Biochemist: The target is a bacterial isoprenyl transferase: MIDISKDELPQHIAIIMDGNGRWAKKRGLTRSVGHRAGMEKIREITQLCSDFGIKILTIYAFSCQNWKRPRREVNFLMSGFKRYLDKERDELNKKGTRFRVIGRRRRLSSSLQNKIEEVMSLTKDNKDFFLNLAIDYGGQEEIIDAAKALIKEVVRGNLAVEEIDIDLFKQYLYLEDIPSPDLLIRTGGEYRISNFLLWHIAYTELWMTPVFWPDFGKKEFLMALKDYAKRERRFGKIKEE

The starting minibinder is: MSLKEEYERLYKKLLKRAKRVIKKYEGTRKGRQAKFIYKRRKELYKKVNTPEEYEKYIKIARRFLKVLR

The predicted pose of the binder on its target:
């Protein structure tokens, strides 16, 4: 379990959870059962991150594009997020986890928005672990929102165009106070980013697996960590031979 | 007025503008973003010490102040 040194571990893991529906269909179960299994997996992977001393986990829970799904499925997912927060609130706080939701929350029900705010406020000063759920999130949308905010500051005379650079731009994005993801994991067999964390993953190592999210356990998690530990991270530099 | 004196005069206005935004939006994200901007302006103010740098940043500051009109 601890055969990987701490300086070889990612500090921040991002995950695209895919395969809940296919997992259920393959077993003759409803999509709702698959989504429930997927929500339970979040707790398991959160605990694994904590056990390994990984500090930050960011999970793609619901994209801006997922509103196109059948209304009943969307409602079930939204109810699932609220149940997750109800169930996990006290344990997250007890373990010193700071919880945040990123995304455009305006389209969420008032009850879900209130629950999200409750858990974020309760945990706001925790520092032992950081858990971020992306709900109603899109990376292109995040970048556009940041750009609009910066343009407004220039028009208002609070900021000069010449002052805008990569570091300032980051101050207008979600999660401006934590390092970018070191490792992005996608389950479910697809090799694409699907609008997740587009700015943040500029130098992120990518790890894709055919394993469906409800089946993604300790074995698969260790495989991802071992692969990450072997990679060379150059950040644009050329490897010297 | 020397380039250094003109630079200092203009840049103090930029620092004051950021402080005003910090105070107006205290305790909010906009206030924290303004603190980030203020800190960067203050650090730059300490580092600038050549005629070429003074000219560059005078030009930027004047464009900024023109937008405020």
């Amino acid at each position: 379990m601890i055969d990987i040194s701490k300086d070889e571990l990612p500090q921040h893991i991002a995950i695209i959870m895919d395969g809940n529906g296919r997992w259920a269909k393959k077993r003759g179960l409803t999509r709702s059962v698959g989504h429930r299994a997927g929500m339970e997996k979040i707790r398991e992977i959160t605990q694994l991150c904590s056990d390994f001393g990984i500090k930050i986990l960011t999970i793609y829970a619901f994209s801006c594009q997922n509103w196109k799904r059948p209304r009943r499925e969307v409602n079930f997912l939204m109810s699932g997020f609220k149940r997750y927060l109800d169930k996990e609130r006290d344990e997250l706080n007890k373990k010193g986890t700071r919880f945040r939701v990123i995304g455009r929350r305006r389209r969420l029900s008032s009850s879900l928005q209130n629950k999200i705010e409750e858990v974020m406020s309760l945990t706001k000063d925790n520092k032992d672990f950081f858990l971020n759920l992306a709900i109603d999130y899109g990376g292109q949308e995040e970048i556009i929102d940041a750009a609009k905010a910066l343009i407004k500051e220039v028009v208002r005379g609070n900021l000069a165009v010449e002052e805008i650079d990569i570091d300032l731009f980051k101050q207008y994005l979600y999660l401006e106070d934590i390092p970018s993801p070191d490792l992005l994991i996608r389950t479910g067999g697809e090799y694409r980013i699907s609008n997740f964390l587009l700015w943040h993953i500029a130098y992120t190592e990518l790890w894709m697996t055919p394993v469906f999210w409800p089946d993604f356990g300790k074995k698969e998690f260790l495989m991802a960590l071992k692969d990450y530990a072997k990679r060379e991270r150059r950040f644009g530099k050329i490897k010297e031979e | 007025m020397s380039l250094k004196e003109e630079y200092e005069r203009l840049y103090k206005k930029l620092l004051k503008r950021a402080k005003r935004v910090i105070k107006k939006y205290e305790g909010t994200r906009k206030g924290r973003q303004a603190k980030f901007i203020y800190k960067r302006r203050k650090e730059l103010y300490k580092k600038v010490n050549t005629p070429e740098e003074y000219e560059k940043y005078i030009k930027i500051a004047r464009r900024f102040l023109k937008v405020l009109r």

Structural biologist: All the structures and binding outcomes here come from computation, and none has been measured.

Biochemist: What happens with glutamate in place of the binder's Gln33 and leucine in place of Arg40?

Structural biologist: Predicted affinity decreases sharply. In the starting design, Gln33 hydrogen-bonds to the backbone of the target's Gln171, and Arg40 forms a salt bridge with its Asp165. Both mutations, in helix 2, shift the charge unfavorably for an acidic surface, though the variant's placement is uncertain. The starting design remains our template, the best so far.

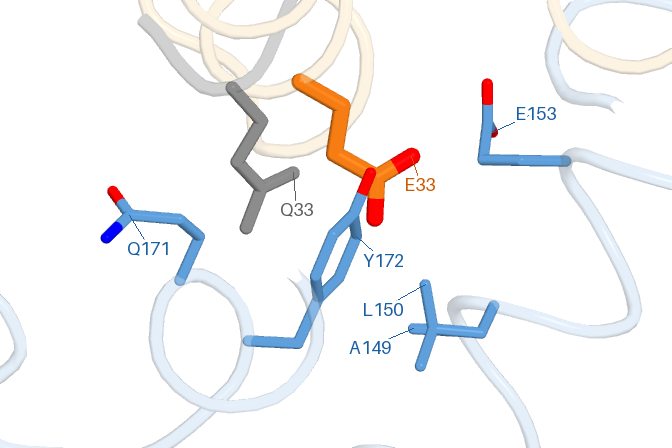
Glutamate in place of Gln33, overlaid on the template's pose near target Gln171 and Tyr172, with the old side chain gray, the new orange and target residues blue. These views use one predicted model apiece and draw its polar contacts as dashes; only those that persist from model to model count as bonds in the text.

Biochemist: And valine in place of Arg29, with tryptophan in place of Phe64?

Structural biologist: Computed binding goes down, with no reliable pose. The binder's Arg29 pairs with target Glu176, while Phe64, in helix 3, rests against the target's loop from Gly157 to Ala160. Valine cannot make that salt bridge, and tryptophan may be too bulky for the loop.

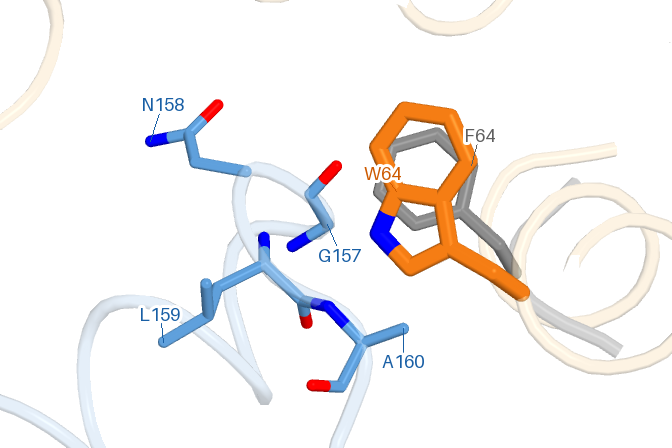
Tryptophan in place of Phe64, beside target Gly157 to Ala160.

Biochemist: What about lysine in place of Gln33 and isoleucine in place of Val67?

Structural biologist: By the model, this variant is less likely to bind, and its position is unresolved. The binder's Val67 only grazes target Val154, Val155 and Gly157. Lysine may fit less well than glutamine's neutral amide between the target's Gln171 and Tyr172.

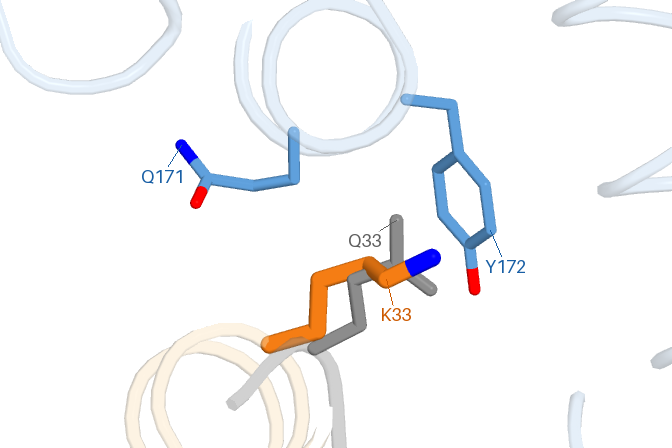
Lysine in place of Gln33, near target Gln171 and Tyr172.

Biochemist: Suppose we put methionine in place of Arg40 and isoleucine in place of Arg41?

Structural biologist: Predicted affinity decreases greatly, and the model cannot settle on a complex. These binder arginines form salt bridges with target Asp165 and Glu163, respectively. Hydrophobic replacements would leave both carboxylates without those partners.

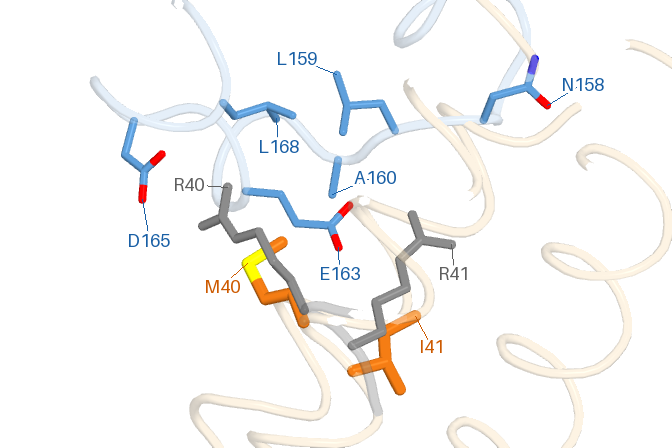
Methionine in place of Arg40 and isoleucine in place of Arg41, overlaid on the template's pose near target Glu163 and Asp165.

Biochemist: How about leucine in place of both Arg17 and Val21, plus glycine in place of Leu68?

Structural biologist: Computed binding goes up, making this the new template. In helix 1, Leu17 gives up arginine's hydrogen bonds to the target's Arg156 backbone and Asn158, while Leu21 nestles against Asn158 as valine did. Gly68 only brushes target Gly157, where leucine packed, and binder Ile37 loses touch with target Leu168. These contacts don't explain the gain, although removing a positive charge near target Arg156 might help.

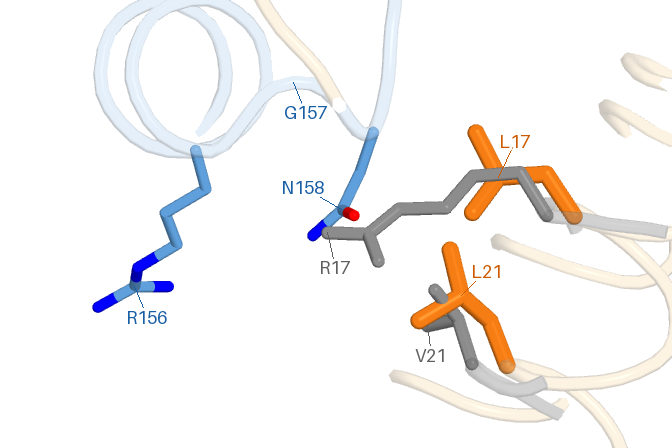
Leucine in place of Arg17 and Val21, beside target Arg156, Gly157 and Asn158.

Biochemist: From there, what of lysine in place of Arg29, methionine in place of Phe36 and alanine in place of Ile60?

Structural biologist: The model finds binding much less likely and offers no dependable pose. Lysine keeps the charge that pairs with target Glu176. However, binder Phe36 covers the target's Asp167, Leu168 and Gln171, and binder Ile60 leans on its Glu162, so losing the ring and shortening that side chain could weaken the packing.

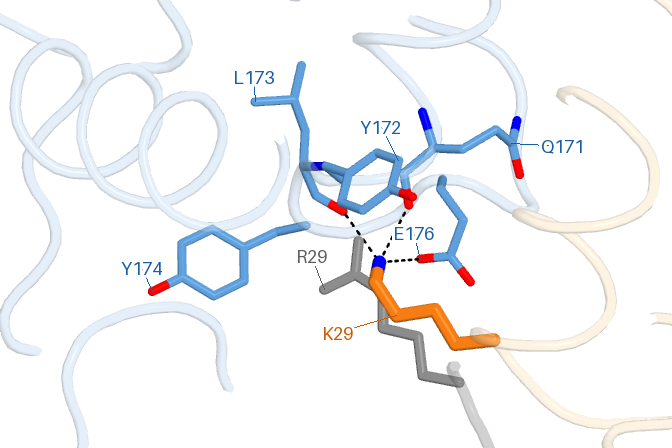
Lysine in place of Arg29, near target Gln171, Tyr172 and Glu176.

Biochemist: And tyrosine in place of Arg41, with threonine in place of Phe64?

Structural biologist: Predicted affinity decreases. Both new side chains hydrogen-bond to target Glu163, and Thr64 also bonds to the backbone of target Ala160. But position 41 loses its salt bridge, threonine covers less of the loop, and binder Ile37 leaves target Leu159. The new hydrogen bonds apparently don't compensate.

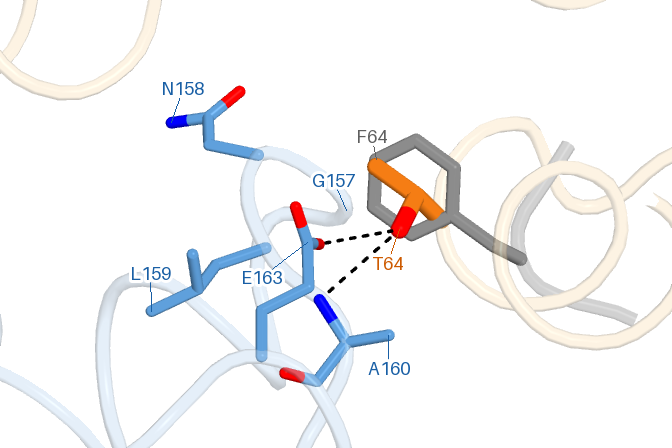
Threonine in place of Phe64, beside target Leu159, Ala160 and Glu163.

Biochemist: What follows from arginine in place of both Gln33 and Phe36, and phenylalanine in place of Arg41?

Structural biologist: Computed binding goes down steeply, leaving the docking uncertain. Long, charged side chains replace the amide and ring that sit against target Gln171, while phenylalanine cannot pair with target Glu163. Any of these could contribute.

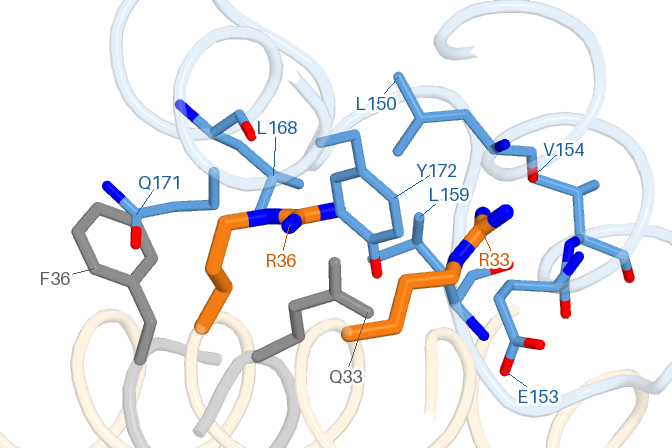
Arginine in place of Gln33 and Phe36, overlaid on the template's pose near target Leu168, Gln171 and Tyr172.

Biochemist: How does it fare with glutamate in place of Arg32 and serine in place of Ile37?

Structural biologist: It is far less likely to bind, by the model. The template's Arg32 forms a salt bridge with target Glu176, whereas Glu32 finds no lasting partner. Serine only skims target Leu159, where isoleucine fitted closely. A charge pair and hydrophobic packing thus disappear together.

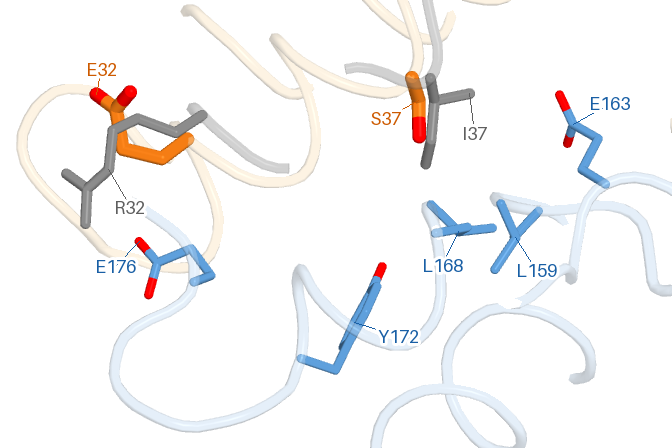
Glutamate in place of Arg32 and serine in place of Ile37, near target Leu159, Leu168 and Glu176.

Biochemist: Take threonine in place of Gln33, arginine in place of Ile37 and valine in place of Phe64.

Structural biologist: There is a large decrease in predicted affinity, and no trustworthy pose. Threonine and valine probably fall short of the target's Gln171 backbone and parts of its loop, respectively, while arginine brings charge toward its nonpolar Leu159.

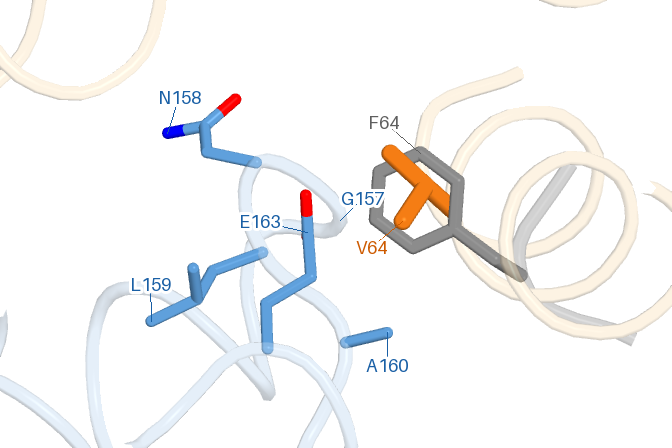
Valine in place of Phe64, beside target Gly157 to Ala160.

Biochemist: What about glutamine in place of Arg32 and asparagine in place of Phe36?

Structural biologist: Down goes computed binding, by a wide margin, with the binder's location unclear. Glutamine lacks the charge for a salt bridge to target Glu176, and small, polar asparagine seems a poor cover for target Leu168.

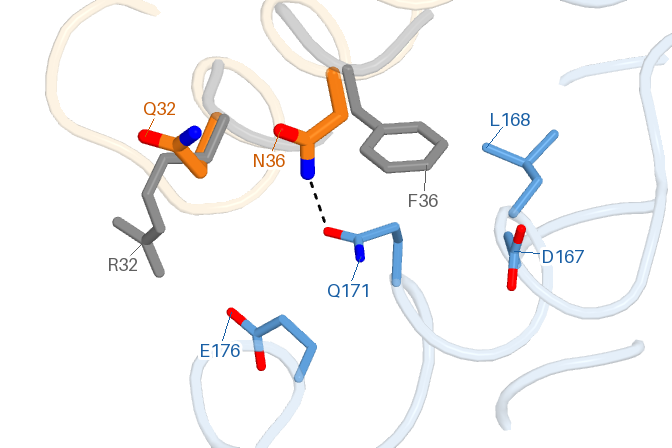
Glutamine in place of Arg32 and asparagine in place of Phe36, near target Leu168, Gln171 and Glu176.

Biochemist: And asparagine in place of Leu21, histidine in place of Phe36 and threonine in place of Arg41?

Structural biologist: Predicted affinity decreases substantially, and no clear arrangement emerges. The binder's Leu21 and Arg41 both contact target Asn158, and threonine cannot reproduce arginine's bridge to target Glu163. Histidine keeps a ring, but a more polar one that may suit target Leu168 less well.

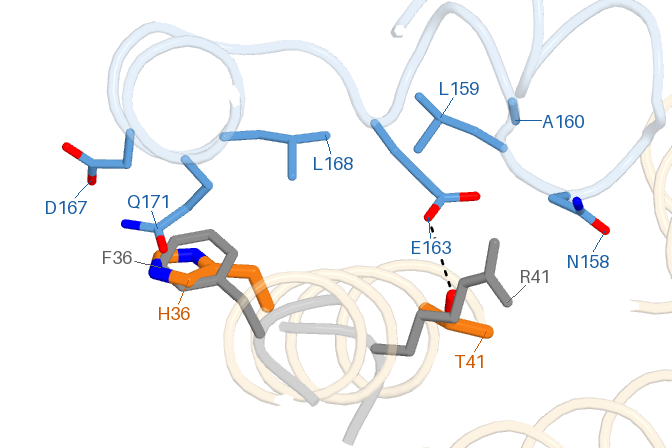
Histidine in place of Phe36 and threonine in place of Arg41, near target Asn158, Glu163 and Leu168.

Biochemist: What happens with glutamate in place of Arg29 and methionine in place of Phe64?

Structural biologist: Computed binding goes up sharply, and this becomes the template. Glu29 loses arginine's backbone hydrogen bonds and puts a like charge near target Glu176, which looks unfavorable. Yet binder Arg32 now hydrogen-bonds to the backbone and side chain of target Gln171 and lies closely against Glu176. Flexible Met64 fits against the target's Gly157, Leu159 and Ala160. Arg32's stronger role may explain the gain, but neither mutation can be credited alone.

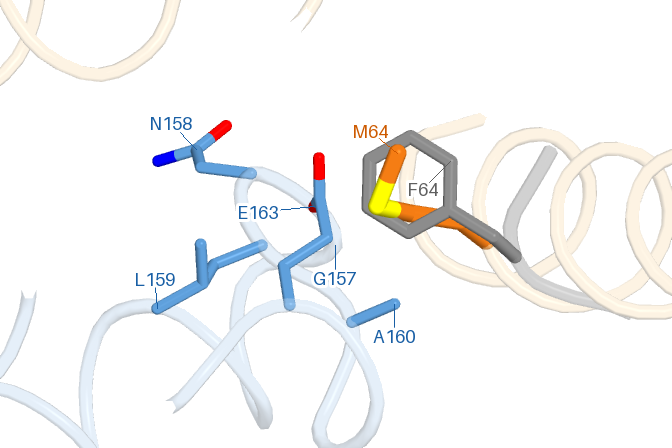
Methionine in place of Phe64, beside target Gly157, Leu159 and Ala160.

Biochemist: On that template, what about isoleucine in place of Phe36 and glutamine in place of Met64?

Structural biologist: The model makes binding much less likely. Ile36 contacts the target's Gln171 and Tyr172, abandoning its Asp167 and Leu168. Gln64 gains a hydrogen bond to the backbone of target Gly157, but binder Leu17 and Leu21 both leave target Asn158, suggesting that the binder shifts to a poorer fit.

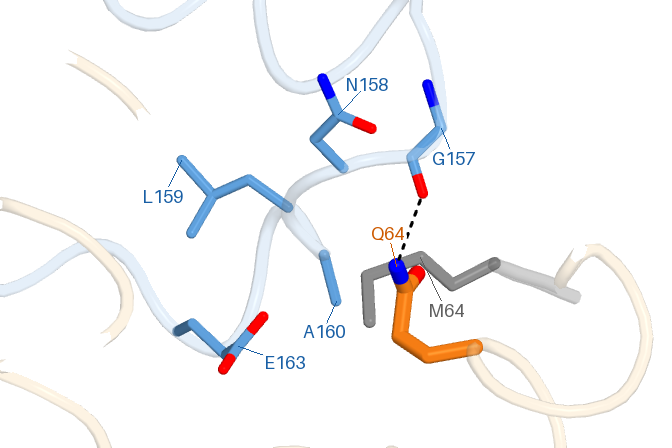
Glutamine in place of Met64, beside target Gly157, Leu159 and Ala160.

Biochemist: And arginine in place of Phe36, with threonine in place of Ile37?

Structural biologist: Predicted affinity decreases heavily, and the pose is doubtful. Together, the binder's Phe36 and Ile37 cover target Leu159 and Leu168. Charged and polar substitutes probably shield these leucines poorly.

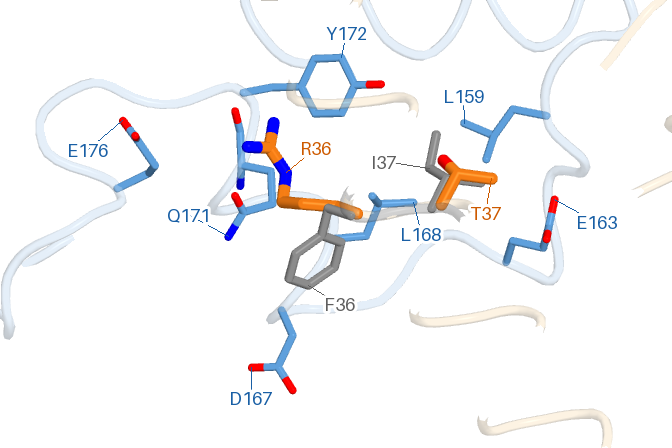
Arginine in place of Phe36 and threonine in place of Ile37, overlaid on the template's pose near target Leu159 and Leu168.

Biochemist: How about glutamate in place of Gln33 and lysine in place of Phe36?

Structural biologist: Computed binding goes down a long way, without a convincing complex. Glutamate cannot donate glutamine's hydrogen bond to the target's Gln171 backbone. Lysine might complement target Asp167, but lacks the flat face that phenylalanine presents to target Leu168.

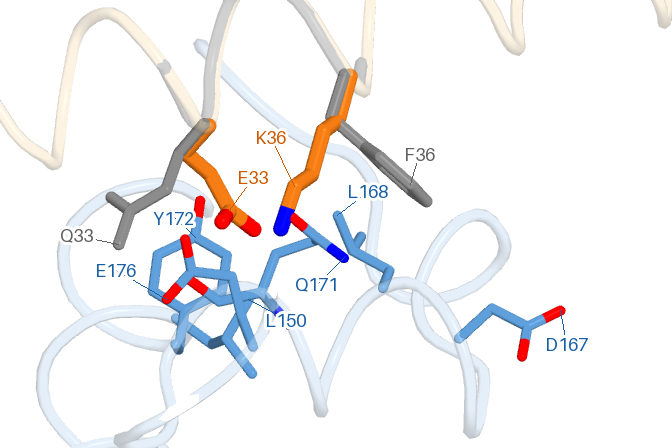
Glutamate in place of Gln33 and lysine in place of Phe36, overlaid on the template's pose near target Asp167, Leu168 and Gln171.

Biochemist: Consider serine in place of Leu21, threonine in place of Arg32 and arginine in place of Ile37.

Structural biologist: That variant is far less likely to bind, by the model. Arg37 gains a salt bridge to target Glu153 and hydrogen bonds to its Asn158 backbone and Tyr172, but leaves its Leu168. Ser21 loses target Asn158, Thr32 hardly reaches target Gln171 or Glu176, and binder Gln33 loses its backbone hydrogen bond. The losses seem to outweigh the gains.

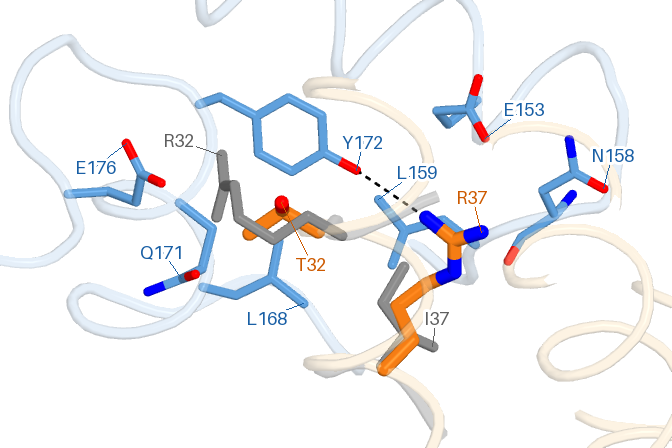
Threonine in place of Arg32 and arginine in place of Ile37, near target Glu153, Leu159, Gln171 and Glu176.

Biochemist: What of alanine in place of Leu21, glutamate in place of Arg40 and phenylalanine in place of Arg41?

Structural biologist: Predicted affinity decreases drastically, and the placement is unreliable. Alanine offers little to target Asn158, phenylalanine cannot bridge to target Glu163, and glutamate would likely repel target Asp165.

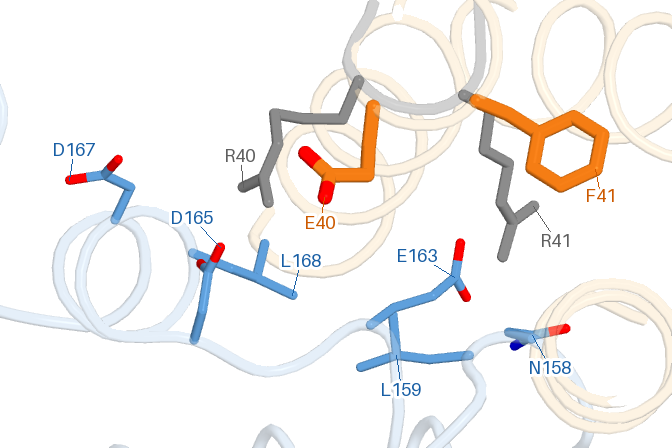
Glutamate in place of Arg40 and phenylalanine in place of Arg41, overlaid on the template's pose near target Glu163 and Asp165.

Biochemist: Which design comes out best?

Structural biologist: The template carrying Leu17, Leu21, Glu29, Met64 and Gly68, whose interface is confidently modelled and whose predicted binding far exceeds the starting design's: MSLKEEYERLYKKLLKLAKRLIKKYEGTEKGRQAKFIYKRRKELYKKVNTPEEYEKYIKIARRMLKVGR

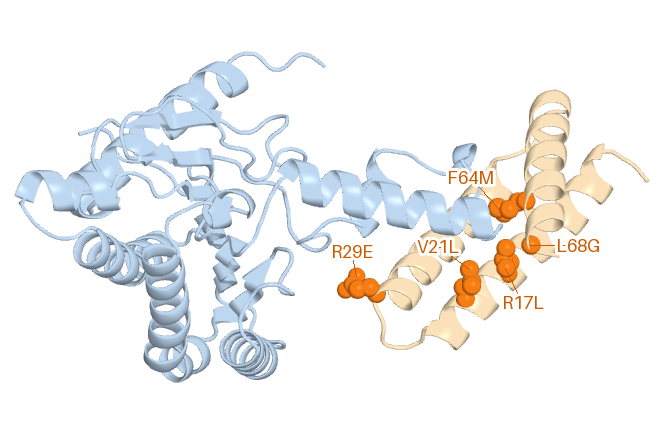
The final complex, with the target pale blue, the binder pale orange and the mutated side chains as orange spheres.

Biochemist: So what does this target want from a binder?

Structural biologist: The predictions favor a hydrophobic core bordered by arginines, though mutations always came in groups, so individual roles are inferred. On the binder, aromatic Phe36 and aliphatic Ile37 cover target Leu168 and Leu159, while Gln33's neutral amide bonds to the target's Gln171 backbone. Arginines at 32, 40, 41 and 63 pair with target Glu176, Asp165, Glu163 and Glu162, respectively. Leucines at 17 and 21 suit target Asn158, and methionine at 64, accompanied by glutamate at 29, suits the surrounding loop.

The predictions discourage charged or polar residues at 36 and 37, charged or shorter ones at 33, small or polar ones at 21 and 64, and replacing the arginines at 32, 40 or 41. Extra hydrogen bonds do not appear to repay lost packing and salt bridges.